Researcher: The target is a C_GCAxxG_C_C family protein from Candidatus Avoscillospira: MDSQEKATQLHDAGWNCCQAVLGSCCKRFEMRPEQAFHLGAFFGAGMRCGSVCGAVTGALMALGLAYGDENNRSSRKSHAFLKAFEAEFGHVDCKDLVAPAGMSKKAMCPKYIQFAAKYLEDEFR

The starting nanobody, numbered sequentially along its chain: QVQLVESGGGLVQAGGSLRLSCAASGFSYTPFFMAWYRQAPGKEREWVAAINYDEADRKYADSVKGRFTISRDNAKNTVYLQMNSLKPEDTAVYYCYVFDLDDYWGQGTQVTVSA

Modeller: Every structure and outcome here is computed, and no affinity has been measured.

Researcher: First comes F33M+N52L+L101Y. Binder Phe33 rests on target Ala13 and Trp15, Asn52 grazes target Phe37, and Leu101 meets target Glu30 and Met31. Would this mutant lose grip?

Modeller: Yes, its predicted grip loosens greatly. No reliable pose emerges to explain why, so the starting design remains our template.

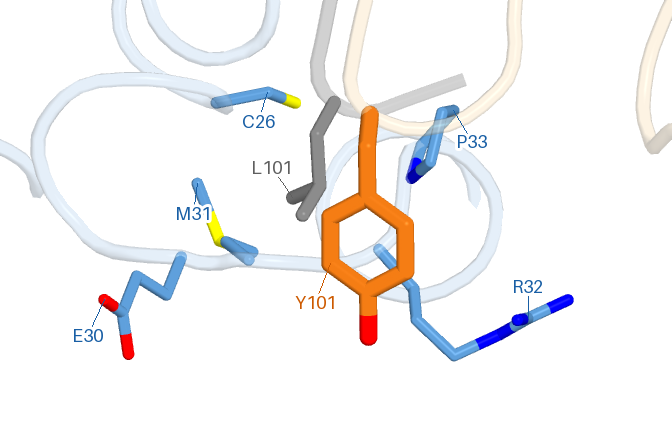
L101Y beside target Glu30, Met31 and Arg32, with the old side chain gray, the new orange and the target blue. In every panel, a dashed line is a polar contact in that particular model; the text counts only contacts that most of the models share.

Researcher: Is F32V+A50D+Y97G+F99L expected to increase affinity? Binder Phe32 touches target Glu34 and Phe37, Ala50 brushes target Ala13, and Tyr97 hydrogen-bonds to target Gln9. Phe99 nestles among target Lys6, Leu10, Trp15, Cys26 and Pro33.

Modeller: No, a large decrease is expected, and the pose is uncertain. Removing three aromatic rings may cost too much contact surface.

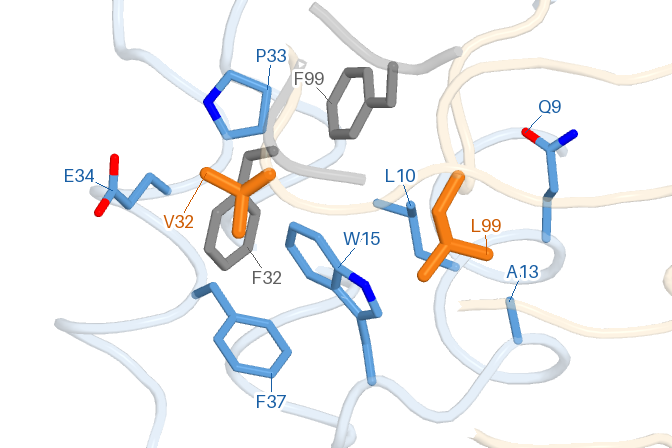
F99L and F32V, overlaid on the earlier pose, near target Trp15 and Phe37.

Researcher: Up, down or flat for N52L+D103S? Binder Asp103 touches target Met1 and forms a salt bridge with target Lys6, while Asn52 skims target Phe37.

Modeller: Sharply up in the prediction, making this the template. Leu52 lies against target Phe37, plausibly a better nonpolar match, and Ser103 hydrogen-bonds to target Gln9. Binder Phe99 trades target Lys6 for Gly23, and Leu101 gains target Cys26 and Lys27. Either swap could be responsible.

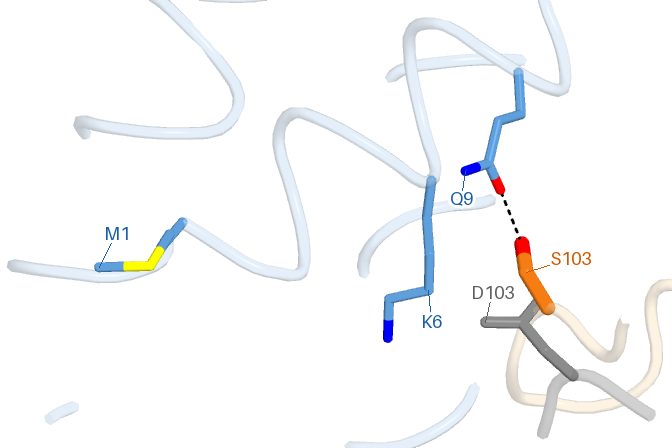
D103S with target Met1, Lys6 and Gln9.

Researcher: Is F32Y+D100W tolerated? Binder Phe32 covers target Pro33, Glu34 and Phe37, and Asp100 pairs with target Arg32.

Modeller: No, much predicted affinity is lost. Tyr32 keeps the same partners, but Trp100 only grazes target Pro33. The missing salt bridge is a likely cause, though the added hydroxyl could matter too.

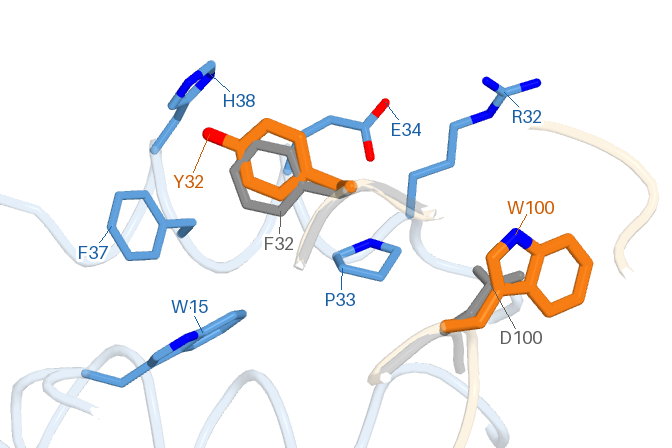
F32Y and D100W near target Arg32, Pro33 and Phe37.

Researcher: Any benefit from Y29V+D100K? Binder Tyr29 leans on target Arg32, the salt-bridge partner of Asp100.

Modeller: None, it's a major predicted liability, with no dependable pose. Lysine may repel that arginine, and valine offers it less surface.

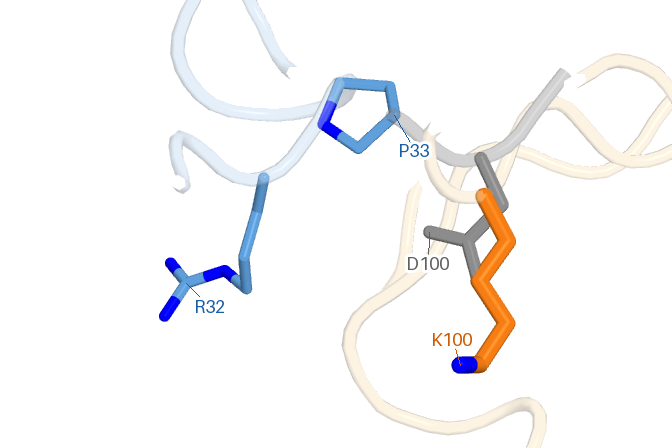
D100K beside target Arg32 and Pro33.

Researcher: What does F32Y+F33W+F99V+L101Y do? The three binder phenylalanines cover a patch including target Leu10, Trp15 and Phe37, and Leu101 shares a backbone hydrogen bond with target Lys27.

Modeller: It greatly weakens modelled binding and leaves the pose unsettled. Valine may underfill Phe99's space, but the swaps can't be separated.

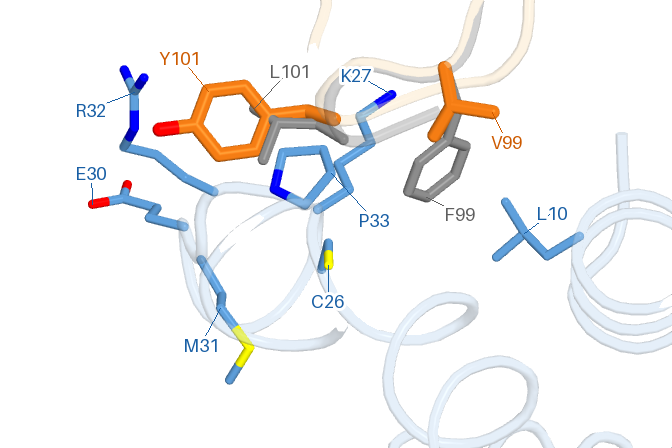
L101Y and F99V near target Leu10, Cys26 and Lys27.

Researcher: Would Y29G+F32M+F99W+L101V lose grip? In order, the old residues touch target Arg32, Phe37, Trp15 and Lys27, among others.

Modeller: Yes, the predicted grip is far looser, without a trustworthy pose. Tryptophan might crowd its site while the other swaps shed contact.

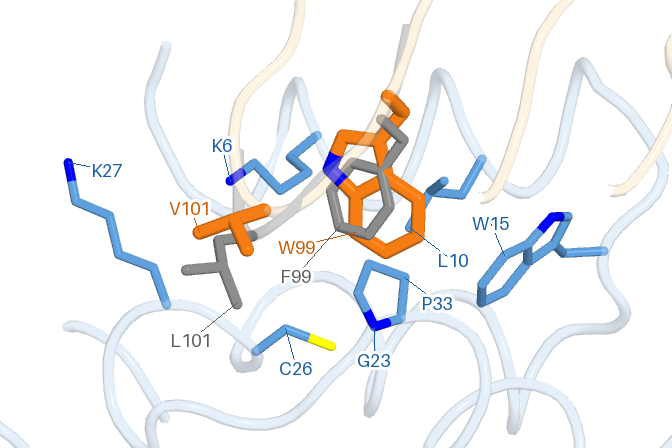
F99W and L101V near target Trp15, Cys26 and Lys27.

Researcher: Should A50S+L52D+F99W raise affinity? Binder Ala50 brushes target Ala13, Leu52 meets target Phe37, and Phe99 sits between target Leu10, Trp15 and their neighbours.

Modeller: No, a steep fall is expected, and no clear pose forms. Both aspartate's charge and tryptophan's bulk could suit these nonpolar spots poorly.

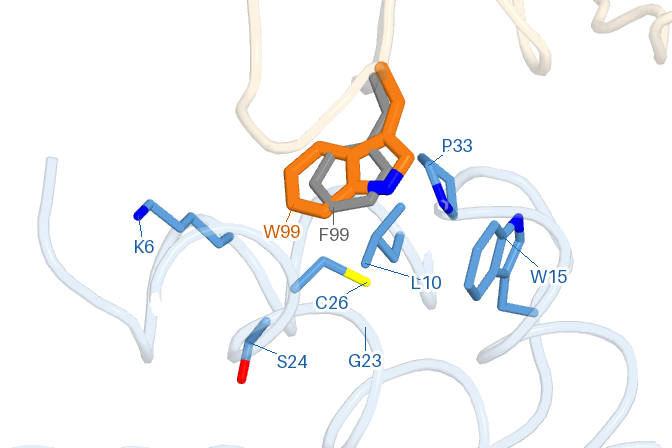
F99W among target Leu10, Trp15 and Cys26.

Researcher: Up, down or flat for Y29I+F99L+L101F+S103P? Binder Tyr29 touches target Arg32, Phe99 and Leu101 both touch target Cys26, and Ser103 bonds to target Gln9.

Modeller: Far down, as modelled, with the placement uncertain. Proline lacks serine's hydroxyl and may bend CDR3, the third binding loop, which also loses Phe99.

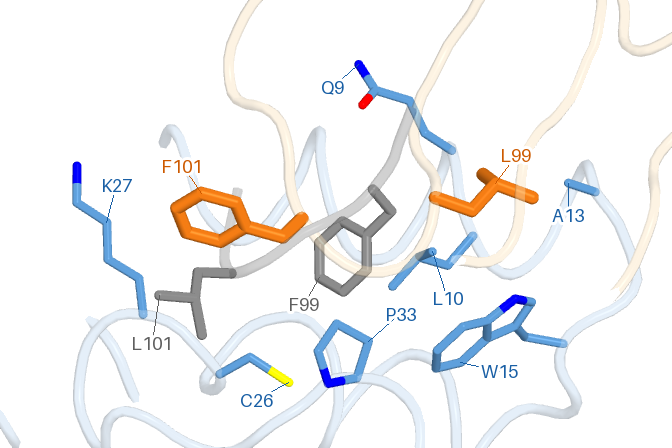
F99L and L101F, overlaid on the earlier pose, near target Trp15 and Cys26.

Researcher: Is Y29L+L52V+D100N tolerated? Binder Tyr29 and Asp100 engage target Arg32, and Leu52 touches target Phe37.

Modeller: No, predicted affinity drops heavily, and the pose is unreliable. Asparagine keeps aspartate's size without its charge, again suggesting that this template benefits from the salt bridge, though the other swaps may contribute.

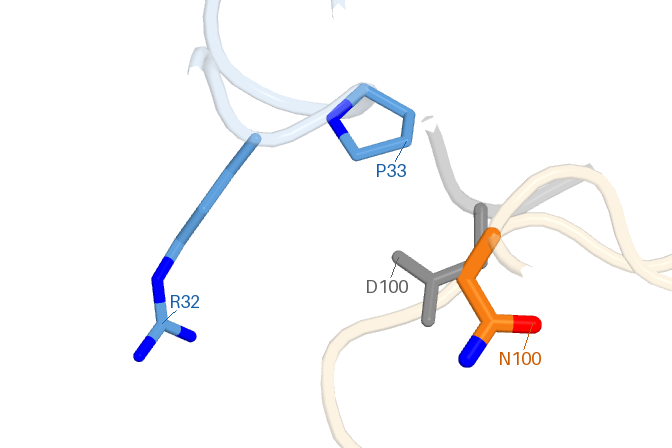
D100N beside target Arg32 and Pro33.

Researcher: Any benefit from Y29R+P31V+A50S+Y53D? Binder Tyr29 rests on target Arg32 and Ala50 grazes target Ala13. Pro31 and Tyr53 have no lasting target contact.

Modeller: Yes, a predicted benefit, and this becomes the template. Ser50 hydrogen-bonds to the backbone of target Ala13, and Phe32 gains target Trp15, both plausible contributors. Arg29 lies against target Arg32 despite their like charges, while Val31 and Asp53 make no steady contact.

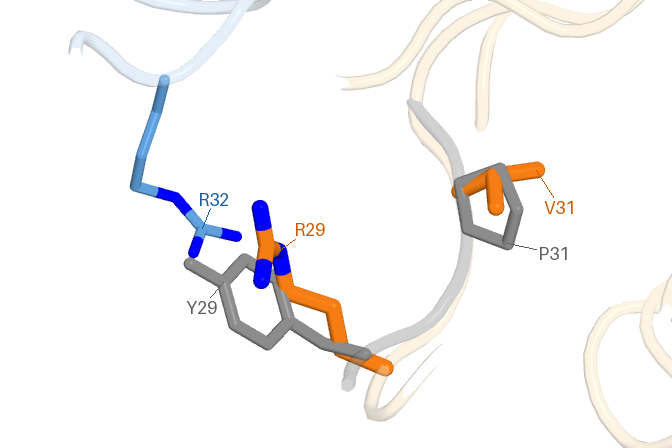
Y29R and P31V with target Arg32.

Researcher: What does S50A+L52D do? Binder Ser50 holds the backbone of target Ala13, and Leu52 lies on target Phe37.

Modeller: It weakens predicted binding. Ala50 merely brushes target Ala13, and Asp52 has no stable partner. Losing the hydrogen bond, the nonpolar contact or both probably explains it.

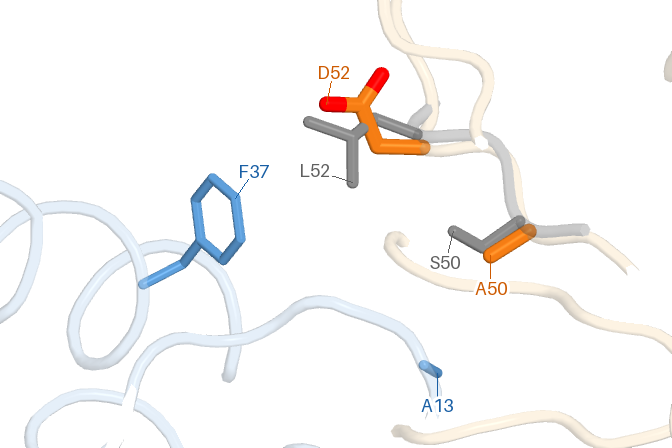
S50A and L52D near target Ala13 and Phe37.

Researcher: Would F33M+D57Y+L101Y lose grip? Binder Phe33 touches target Ala13 and Trp15, Asp57 has no steady partner, and Leu101 meets target Cys26, Lys27 and Glu30.

Modeller: No, its predicted grip tightens, so it becomes the template. Met33 keeps both partners, Tyr57 reaches target Phe37, and Tyr101 spans target Glu30 through Pro33 while retaining the backbone bond to Lys27. Arg29 stops resting on target Arg32. The added aromatic surface probably helps. F33M and L101Y were also in the first mutant, so the accompanying residues seem to matter.

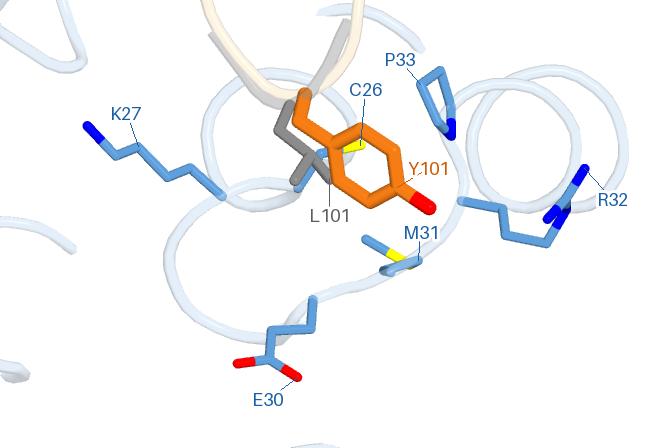
L101Y along target Lys27 and Glu30 through Pro33.

Researcher: Is F32L+F99L+D102N expected to increase affinity? Binder Phe32 and Phe99 share target Trp15 and Pro33, and Asp102 forms salt bridges with target Lys6 and Lys27.

Modeller: No, a large decrease is expected, with no convincing pose. Leucines may not replace the flat rings, and asparagine cannot form salt bridges.

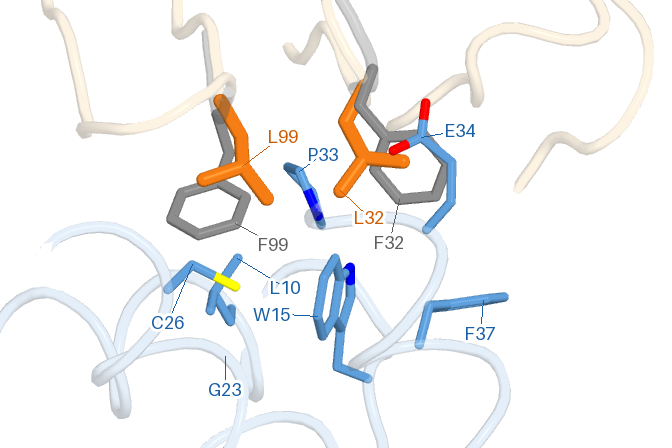
F99L and F32L, overlaid on the earlier pose, near target Trp15, Pro33 and Phe37.

Researcher: Up, down or flat for F32K+S50Y+F99V+Y101K? All three old binder rings touch target Pro33, and Ser50 bonds to target Ala13.

Modeller: Far down in the prediction, with the pose unresolved. The lysines may sit badly near target Arg32 and Lys27, and tyrosine may overfill serine's place.

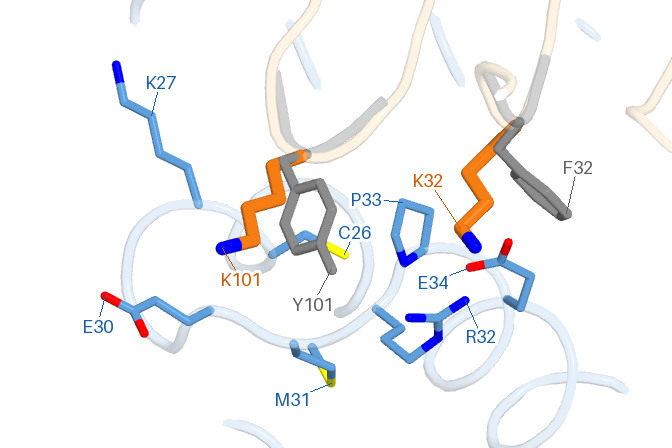
Y101K and F32K, overlaid on the earlier pose, near target Lys27, Arg32 and Glu34.

Researcher: Is Y57A+Y97I+Y101Q tolerated? These binder tyrosines respectively touch target Phe37, hydrogen-bond to target Gln9, and cover target Glu30 through Pro33.

Modeller: No, predicted affinity falls. Ala57 loses its partner, and Ile97 only skims target Gln9. Gln101 adds hydrogen bonds to the backbone of target Glu30 and Met31, apparently too little compensation. Binder Arg29 and Lys59 also lose their bonds to target Glu34 and Gly14.

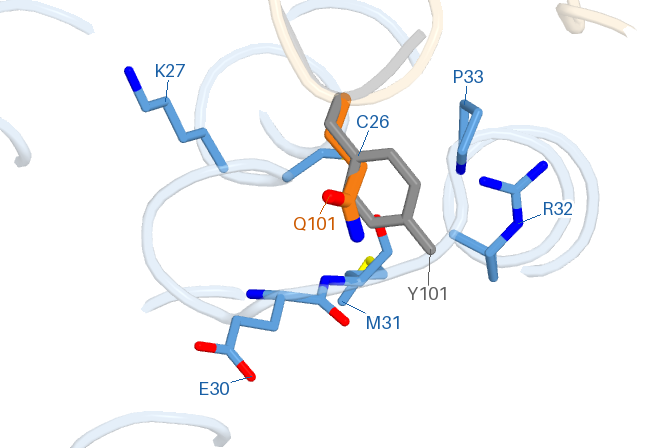
Y101Q near target Lys27, Glu30 and Met31.

Researcher: Any benefit from R29N+S50I+Y97P? Binder Arg29 pairs with target Glu34, while Ser50 and Tyr97 hydrogen-bond to target Ala13 and Gln9.

Modeller: None, it's a severe predicted liability with no reliable pose. A charge and two hydroxyls disappear, and proline may distort the strand entering CDR3.

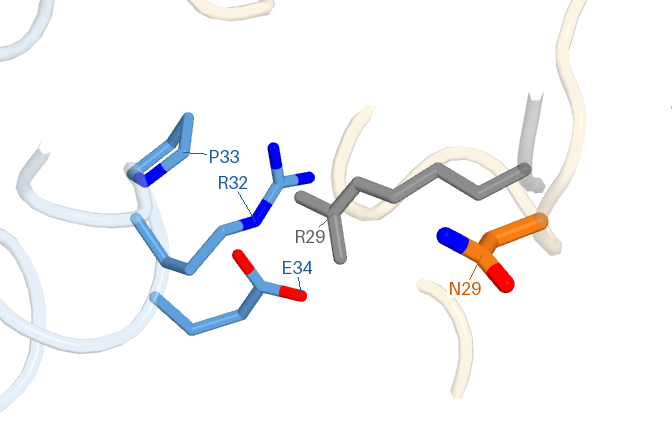
R29N near target Arg32 and Glu34.

Researcher: What does F99M+Y101L do? Binder Phe99 contacts target Leu10, Trp15, Cys26 and Pro33, and Tyr101 covers target Glu30 through Pro33.

Modeller: It weakens modelled binding. Met99 misses target Trp15, Leu101 keeps only target Glu30 and the Lys27 backbone bond, and Ser103 releases target Gln9. Binder Asp100 regains its salt bridge with target Arg32, but that seems not to offset the lost rings.

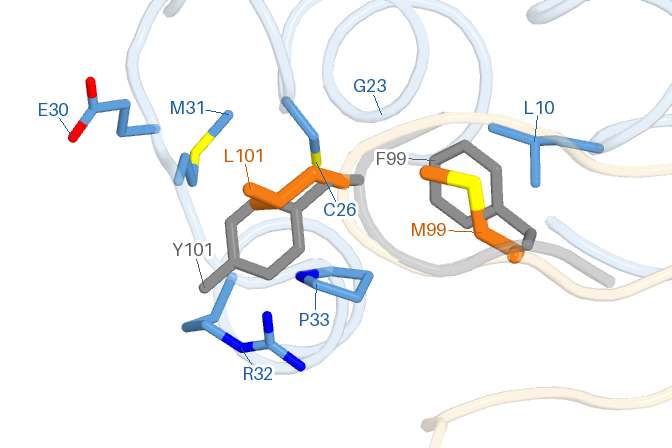
Y101L and F99M near target Leu10, Glu30 and Pro33.

Researcher: Which design comes out best?

Modeller: The one combining N52L+D103S, Y29R+P31V+A50S+Y53D and F33M+D57Y+L101Y, predicted to bind far better than the start: QVQLVESGGGLVQAGGSLRLSCAASGFSRTVFMMAWYRQAPGKEREWVASILDDEAYRKYADSVKGRFTISRDNAKNTVYLQMNSLKPEDTAVYYCYVFDYDSYWGQGTQVTVSA

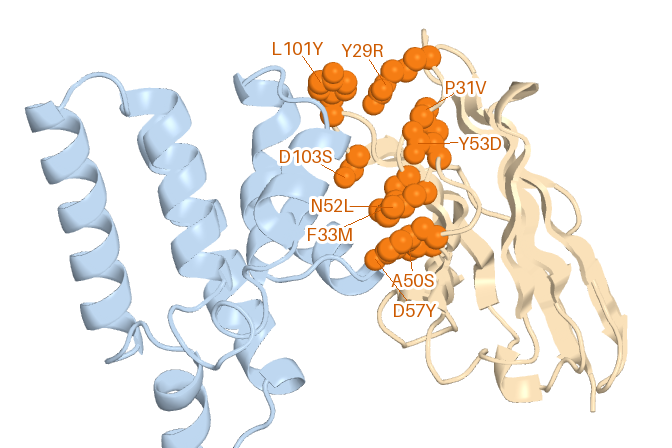
The final complex, with the target pale blue, the binder pale orange and changed side chains as orange spheres.

Researcher: What does this target want from a binder?

Modeller: The predictions favor broad nonpolar contact, with binder Phe99 against target Leu10, Trp15, Cys26 and Pro33, and Phe32 against target Trp15, Pro33, Glu34 and Phe37. Every mutant replacing either fares worse, though always alongside other swaps. Binder Leu52 and Tyr57 add cover on target Phe37, and Tyr101 lies along target Glu30 through Pro33.

Around that core, they favor hydroxyls and matching charges: binder Ser50 for the backbone of target Ala13, Tyr97 and Ser103 for target Gln9, Asp102 for target Lys6 and Lys27, and Arg29 for target Glu34. Binder Asp100 looks worth keeping, although its salt bridge comes and goes.

They argue against shrinking or enlarging binder Phe32 and Phe99, a negative charge at 52, bulk at 50, lysine near target Arg32, and proline at 97 or 103.